Student: The target is an L,D-TPase catalytic domain-containing protein from Bacillota.

Target sequence: MAYQIFISVGKKRMTVTRNGRTIRRYPIAVGKMLTPTPVGTYTIINKQPNPGGPFGVMWMGLSAPHYGIHGTNDPSSIGKNVSKGCIRMFNKDVLELSRMVPVGTRVYIGR

Starting antibody Fv: VH: QVQLVQSGAEVKKPGSSVKVSCKASGGTIRQRLISWVRQAPGQGLEWMGGISIEPEFTNYAQKFQGRVTITADESSAYMELSSLRSEDTAVYYCATDEDTSDSTVFDYWGQGTLVTVSS VL: DIQMTQSPSTLSASVGDRVTITCRASQNLYNPLAWYQQKPGKAPNLLIYKASNLHTGVPSRFSGSGSGTEFTLTISSLQPDDLATYYCQQSFRGDTFGQGTKVEVK

Folding the sequences together gives this model.
Amino acid sequence: MAYQIFISVGKKRMTVTRNGRTIRRYPIAVGKMLTPTPVGTYTIINKQPNPGGPFGVMWMGLSAPHYGIHGTNDPSSIGKNVSKGCIRMFNKDVLELSRMVPVGTRVYIGR
Amino acid sequence: QVQLVQSGAEVKKPGSSVKVSCKASGGTIRQRLISWVRQAPGQGLEWMGGISIEPEFTNYAQKFQGRVTITADESSAYMELSSLRSEDTAVYYCATDEDTSDSTVFDYWGQGTLVTVSS
Amino acid sequence: DIQMTQSPSTLSASVGDRVTITCRASQNLYNPLAWYQQKPGKAPNLLIYKASNLHTGVPSRFSGSGSGTEFTLTISSLQPDDLATYYCQQSFRGDTFGQGTKVEVK
Repeated sequence: MAYQIFISVGKKRMTVTRNGRTIRRYPIAVGKMLTPTPVGTYTIINKQPNPGGPFGVMWMGLSAPHYGIHGTNDPSSIGKNVSKGCIRMFNKDVLELSRMVPVGTRVYIGR
Repeated sequence: QVQLVQSGAEVKKPGSSVKVSCKASGGTIRQRLISWVRQAPGQGLEWMGGISIEPEFTNYAQKFQGRVTITADESSAYMELSSLRSEDTAVYYCATDEDTSDSTVFDYWGQGTLVTVSS
Repeated sequence: DIQMTQSPSTLSASVGDRVTITCRASQNLYNPLAWYQQKPGKAPNLLIYKASNLHTGVPSRFSGSGSGTEFTLTISSLQPDDLATYYCQQSFRGDTFGQGTKVEVK
């Protein structure tokens, strides 16, 4: 099984593919103008369940230092440019994602 | 399984632009990530950028940001490089991975397109 | 940026020799490292992916190993068909190729 994660900063959407086919789409929050989510190609390097606070129920680190995909304690932020650059998801969505994709999954962040 | 067929060699003047095409034979590129990689004479491989139509994604290497534009349709990807210089003389490849592969690699390559930039 | 440095740049060997090519990353990688073979006038061909997995149709004399910052491509018994330039590629953050190792006949 080959999973890939595509993030559109402009659309505030995550698309997950498996073997080249879209299997999930999630709404996300992305970075503010002064702290933008970094465009590029990355890899999931770790997972930390229950990191607490603003990270909600799951943190998945990216190969860009200090950036990750995580849950939230503020669900109203989803769909907005509000973070310091990390990708925020609803807690139910980030839990589903974390069970689906392994460490080492490629993450493509585009406009 | 997929064959990538590229447009023919080009000779260009400094300051002009070149657009190289890459067509998938017998199929579609709609759900593939197509990358462009170049190789100057006697030099190594250099990733330039990549595109996916579905999911929508485009990214460029920082070195080429502002000079490269990569586009695609159902069957073909295109790489346009502007403000050409003599050091842009290279063979330009398109490449993709197998859509069922769990790797982040290029297992299908076009035949290459020589672009020569000379006055 | 993650830099990839190959050694040696050129390697002379005889048919039947064991050949070892090293690729070093400027920072720790997980497993997304690949090896390619390129013959003159041809596009590269994938040999190894995820550091150690042999690509379909690649002869078993090729193997890959390593982790972290150091990765090795080994040809257990060099054949005439193996005379080529070899490249490593990381895809941990962005995509970066090594500068290449040319394998020549002694």

Tutor: Every structure and outcome here is a model's prediction, not a laboratory measurement.

Student: Numbering each chain sequentially, what does VH P55->S do?

Tutor: It is predicted to be damaging. In the parent sequence, this CDR-H2 proline rests against target F6, T15 and T17. With serine, the model cannot place the antibody confidently. A small polar side chain probably replaces the nonpolar ring poorly and loosens the loop. We keep proline.

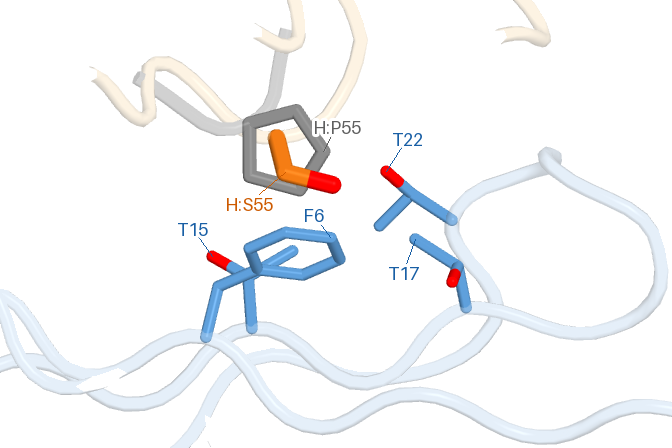
VH P55->S near target F6, T15 and T17, with the old side chain gray, the new one orange and target residues blue. Throughout, dashed lines are the polar contacts of just the one model drawn; the text follows the consensus of the predictions, so the two can differ.

Student: What about VH F57->V, in the same loop?

Tutor: Computed binding goes down sharply. F57 lies against target F6, Y108, I109 and G110, a largely nonpolar strand surface. Valine gives no reliable binding arrangement, perhaps because it is too short to cover that patch. F57 stays.

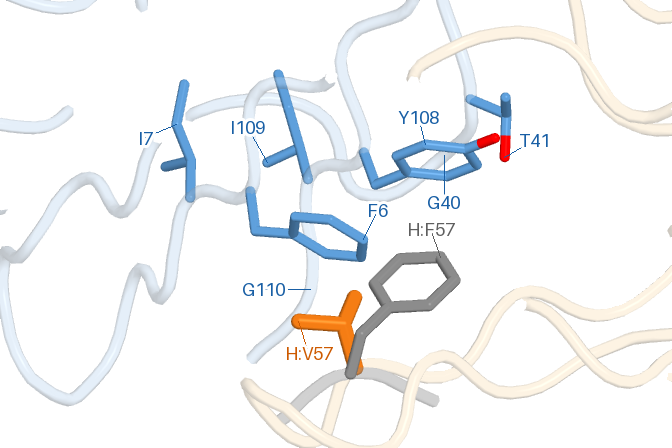
VH F57->V laid onto the parent's pose, near target F6, Y108, I109 and G110.

Student: And VH Q31->Y, in CDR-H1?

Tutor: That is predicted to be advantageous. Glutamine only grazes target G20, whereas tyrosine settles against target R21. An aromatic ring offers a broad face to arginine's long side chain, which may explain the gain. This design becomes the parent sequence.

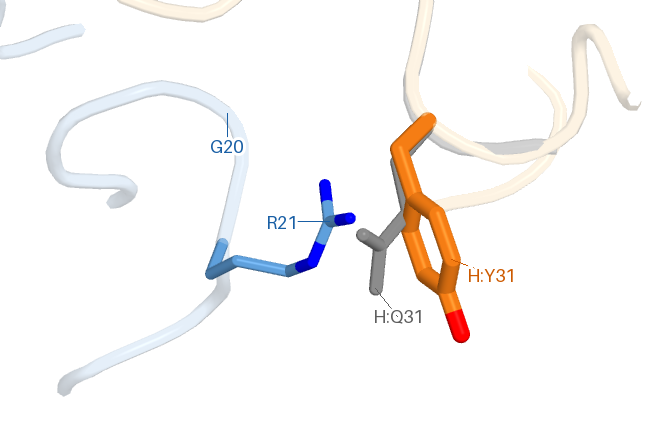
VH Q31->Y beside target G20 and R21.

Student: How does VH F57->M fare?

Tutor: It is predicted to be strongly deleterious. The phenylalanine's packing around target F6 and Y108 gives way to an uncertain pose. Methionine is long and nonpolar, but flexible, so reach alone seems insufficient. The parent sequence stands.

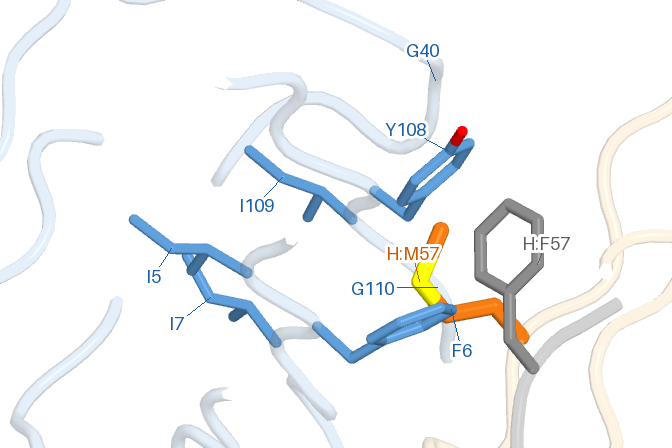
VH F57->M laid onto the parent's pose, near target F6, Y108, I109 and G110.

Student: What happens with VL S91->W, in CDR-L3?

Tutor: Computed binding goes down. Serine hydrogen-bonds to target T43 through its backbone. Tryptophan keeps that bond and adds packing on target R106, while VL G94 gains a backbone hydrogen bond to target T41. These contacts do not explain the decline, and we retain serine.

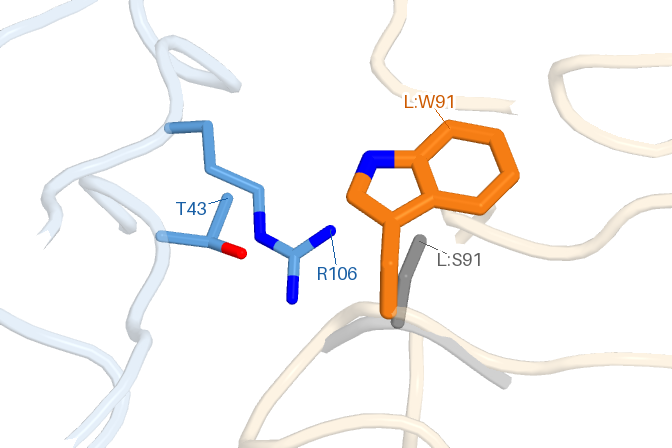
VL S91->W beside target T43 and R106.

Student: And VL S91->I?

Tutor: This is predicted to be very damaging. Isoleucine has the same backbone groups for bonding to target T43, yet the model finds no dependable pose. Taken with tryptophan, this suggests that bulky hydrophobic side chains suit the position poorly. S91 remains.

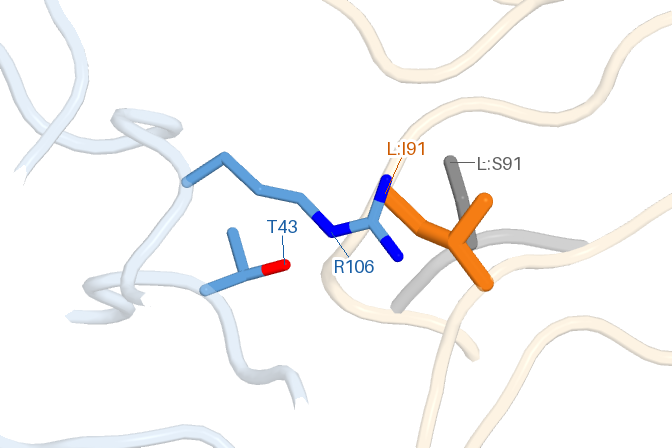
VL S91->I laid onto the parent's pose, near target T43 and R106.

Student: Next door, what does VL F92->M do?

Tutor: It is predicted to be neutral. Phenylalanine packs against target T43, I45 and S63, and its backbone hydrogen-bonds to T43 and S63. Methionine preserves the bonds but packs only against S63, so the backbone seems to matter more than the ring. The parent sequence is unchanged.

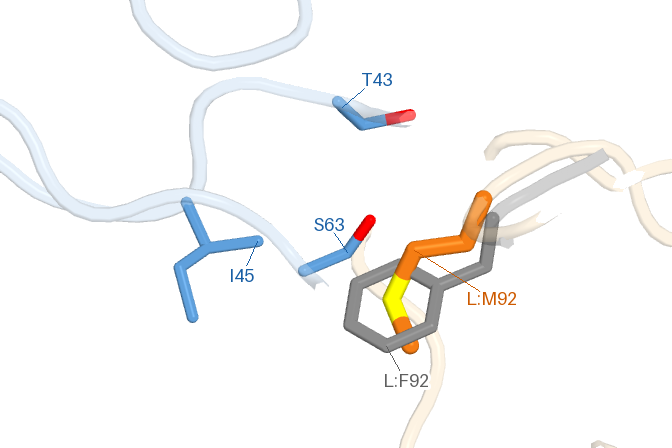
VL F92->M among target T43, I45 and S63.

Student: What about VH F57->L?

Tutor: Computed binding falls steeply. As with valine and methionine, no trustworthy pose emerges. All are hydrophobic, so I infer that the patch around target F6 and Y108 needs the size and flat shape of the ring. We keep F57.

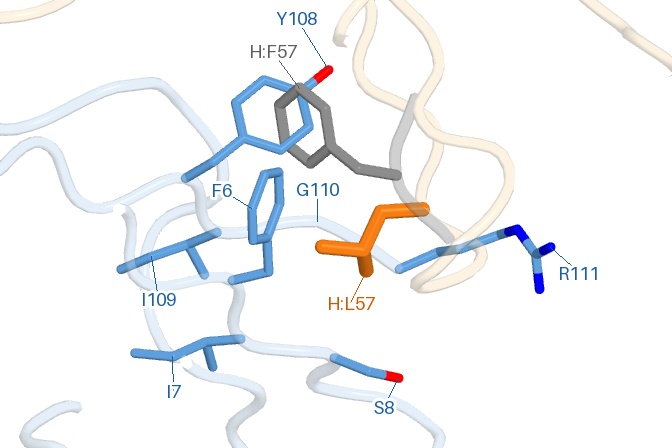
VH F57->L near target F6, Y108, I109 and G110.

Student: How about VL P32->F, in CDR-L1?

Tutor: It is predicted to be beneficial. Proline hardly reaches target T43, while phenylalanine lies against both T43 and target G104. Elsewhere, VL G94 gains a backbone hydrogen bond to target R106, and VL F92 loses its backbone-to-backbone bond with T43. The ring plausibly fills space left open beside the target's glycine. This is the new parent sequence, with VH Y31 carried along.

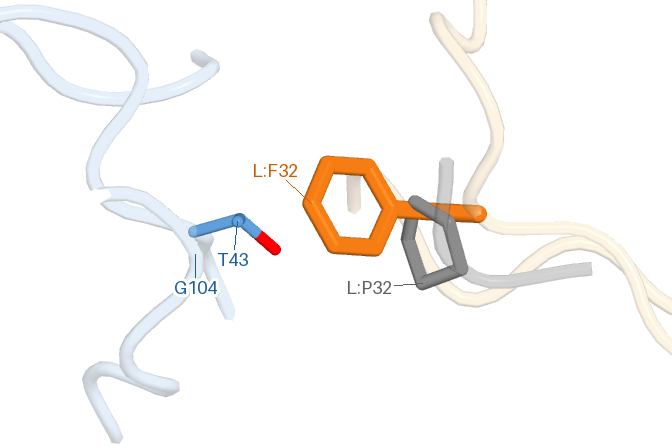
VL P32->F beside target T43 and G104.

Student: What does VH P55->Y do?

Tutor: It is predicted to be severely deleterious. Tyrosine still meets target F6, T15 and T17, and adds a hydrogen bond to the backbone of target G20. However, VH Y31 loses its packing on target R21, VH T100 loses its packing on target N19, and VH E54 loses its salt bridge to target R25. The large ring may push its neighbours out of place. Since serine also fares poorly, proline's compact, rigid shape appears to matter, and it stays.

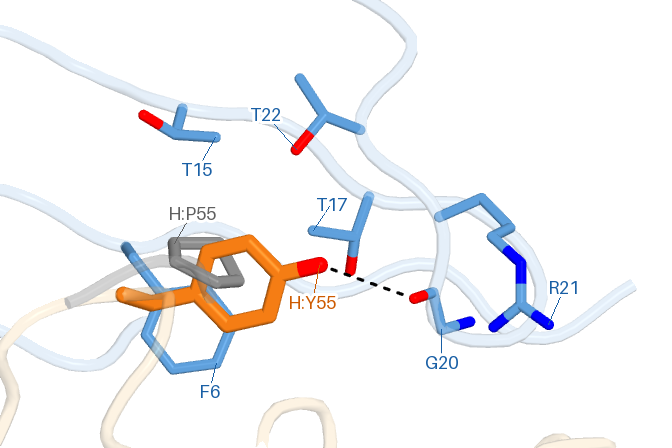
VH P55->Y near target F6, T15, T17 and G20.

Student: And VL G94->Q, in CDR-L3?

Tutor: Computed binding drops a long way. Glycine's backbone hydrogen-bonds to the backbone of target T41 and to target R106. Glutamine keeps the T41 bond but loses R106. Glycine may permit a loop shape that a side chain hinders, so we retain it.

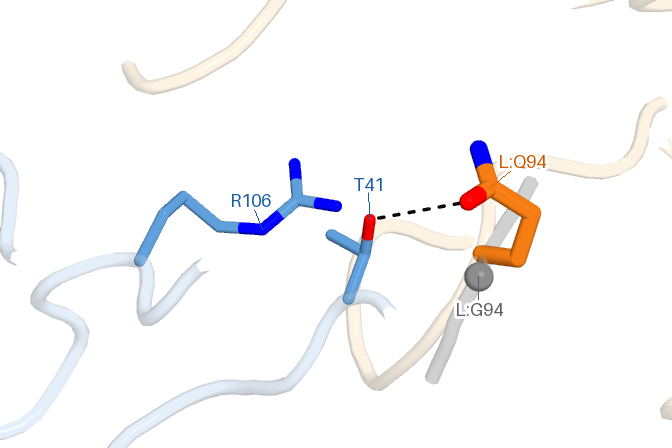
VL G94->Q beside target T41 and R106.

Student: What about VH D99->P, in CDR-H3?

Tutor: That is predicted to be highly advantageous. Both residues merely brush target A2, N19 and G20, and VL S91 loses its backbone bond to target T43, so contacts do not account for the gain. Proline might steady the loop, or removing the charge might help. This design becomes the parent sequence.

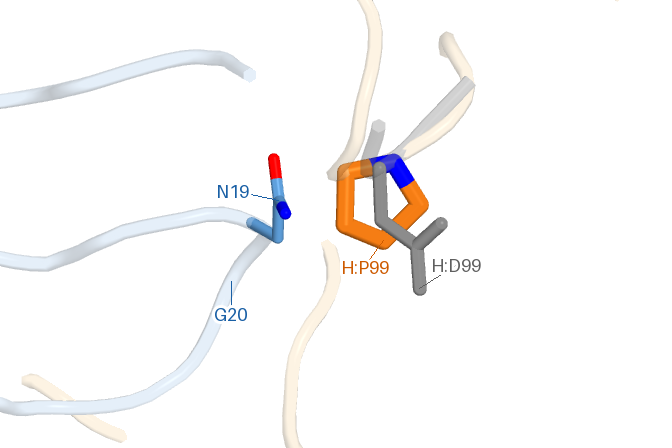
VH D99->P near target N19 and G20.

Student: How does VH L33->V fare, in CDR-H1?

Tutor: It is predicted to be tolerated, with no real change. Leucine packs against target Y108, and valine against both Y108 and target F6. Either aliphatic side chain seems to suit this aromatic surface. We keep leucine.

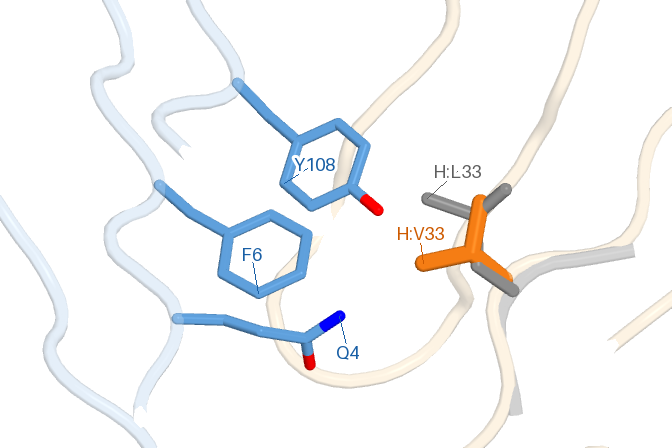
VH L33->V near target F6 and Y108.

Student: And VH T104->Y, in CDR-H3?

Tutor: Computed binding stays about level. Threonine rests on target R106. Tyrosine does too, while also touching target Q4 and hydrogen-bonding to the backbones of target Y3 and R106. The extra contacts bring no clear benefit, so threonine remains.

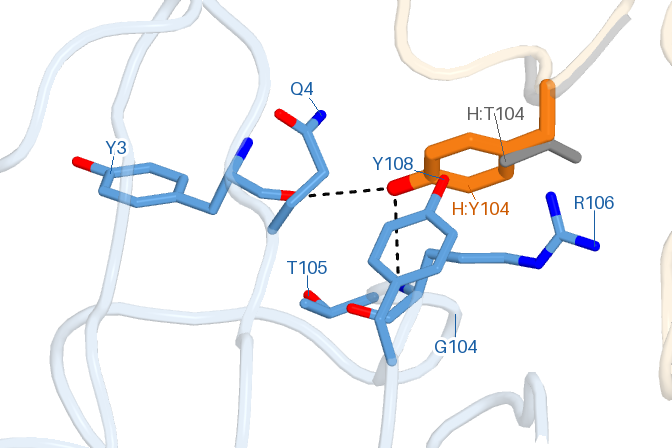
VH T104->Y near target Y3, Q4 and R106.

Student: What does VL G94->K do?

Tutor: It is predicted to be deleterious. Like glutamine, lysine holds the backbone bond to target T41 and loses the one to target R106. VL S91 switches its backbone bond from R106 to target T43, VH D102 leaves target A2, and VH D97 gains a hydrogen bond to target Q4. The shared loss suggests that glycine helps this loop engage R106. G94 stays.

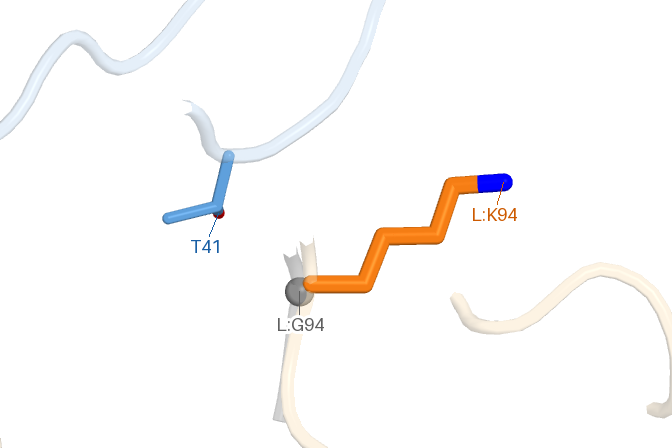
VL G94->K beside target T41.

Student: And VH T104->N?

Tutor: This substitution is predicted to be neutral. Asparagine leans on target R106 as threonine does. With tyrosine also tolerated, the position seems undemanding, and the parent sequence stands.

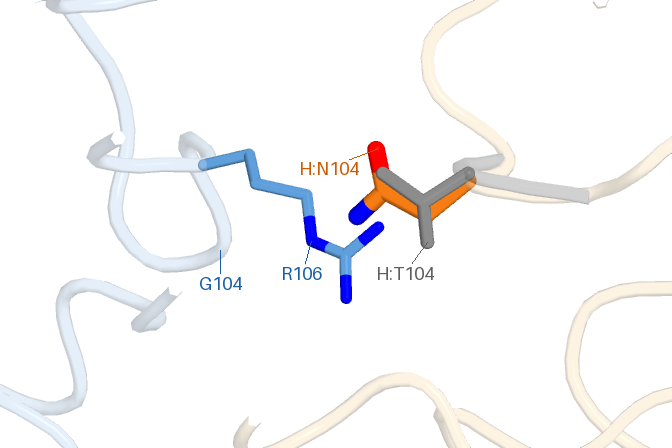
VH T104->N near target G104 and R106.

Student: Which design comes out best overall?

Tutor: The one combining VH Q31->Y, VL P32->F and VH D99->P. Its predicted binding is far better than that of the starting design, and its interface is modelled with confidence.

Final sequence: VH: QVQLVQSGAEVKKPGSSVKVSCKASGGTIRYRLISWVRQAPGQGLEWMGGISIEPEFTNYAQKFQGRVTITADESSAYMELSSLRSEDTAVYYCATDEPTSDSTVFDYWGQGTLVTVSS VL: DIQMTQSPSTLSASVGDRVTITCRASQNLYNFLAWYQQKPGKAPNLLIYKASNLHTGVPSRFSGSGSGTEFTLTISSLQPDDLATYYCQQSFRGDTFGQGTKVEVK

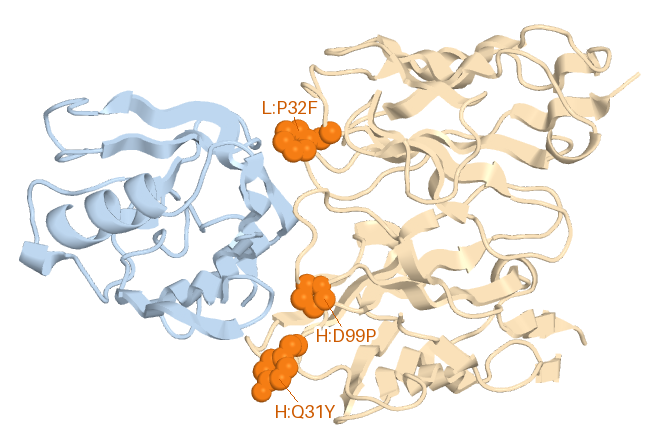
The final complex, with the target pale blue, the binder pale orange and the side chains that differ from the start as orange spheres.

Student: So what does this target want from a binder?

Tutor: The predictions favor phenylalanine at VH 57 over target F6 and Y108 to G110, with proline at VH 55 against target F6, T15 and T17. They favor aromatic rings at VH 31, against target R21, and VL 32, against target T43 and G104. Proline at VH 99 is also preferred, despite little direct contact.

In CDR-L3, they favor serine at VL 91 and glycine at VL 94, in a stretch whose backbone bonds to target T41, T43, S63 and R106. The modelled salt bridges join VH E54 to target R25, VH E56 to target K11 and VL D95 to target R106, though no substitution tests those acidic residues. VH 33, VH 104 and VL 92 accept the alternatives tried.

The predictions argue against aliphatic replacements at VH 57, serine or tyrosine at VH 55, bulky hydrophobic residues at VL 91 and long side chains at VL 94, even when a substitution adds contacts.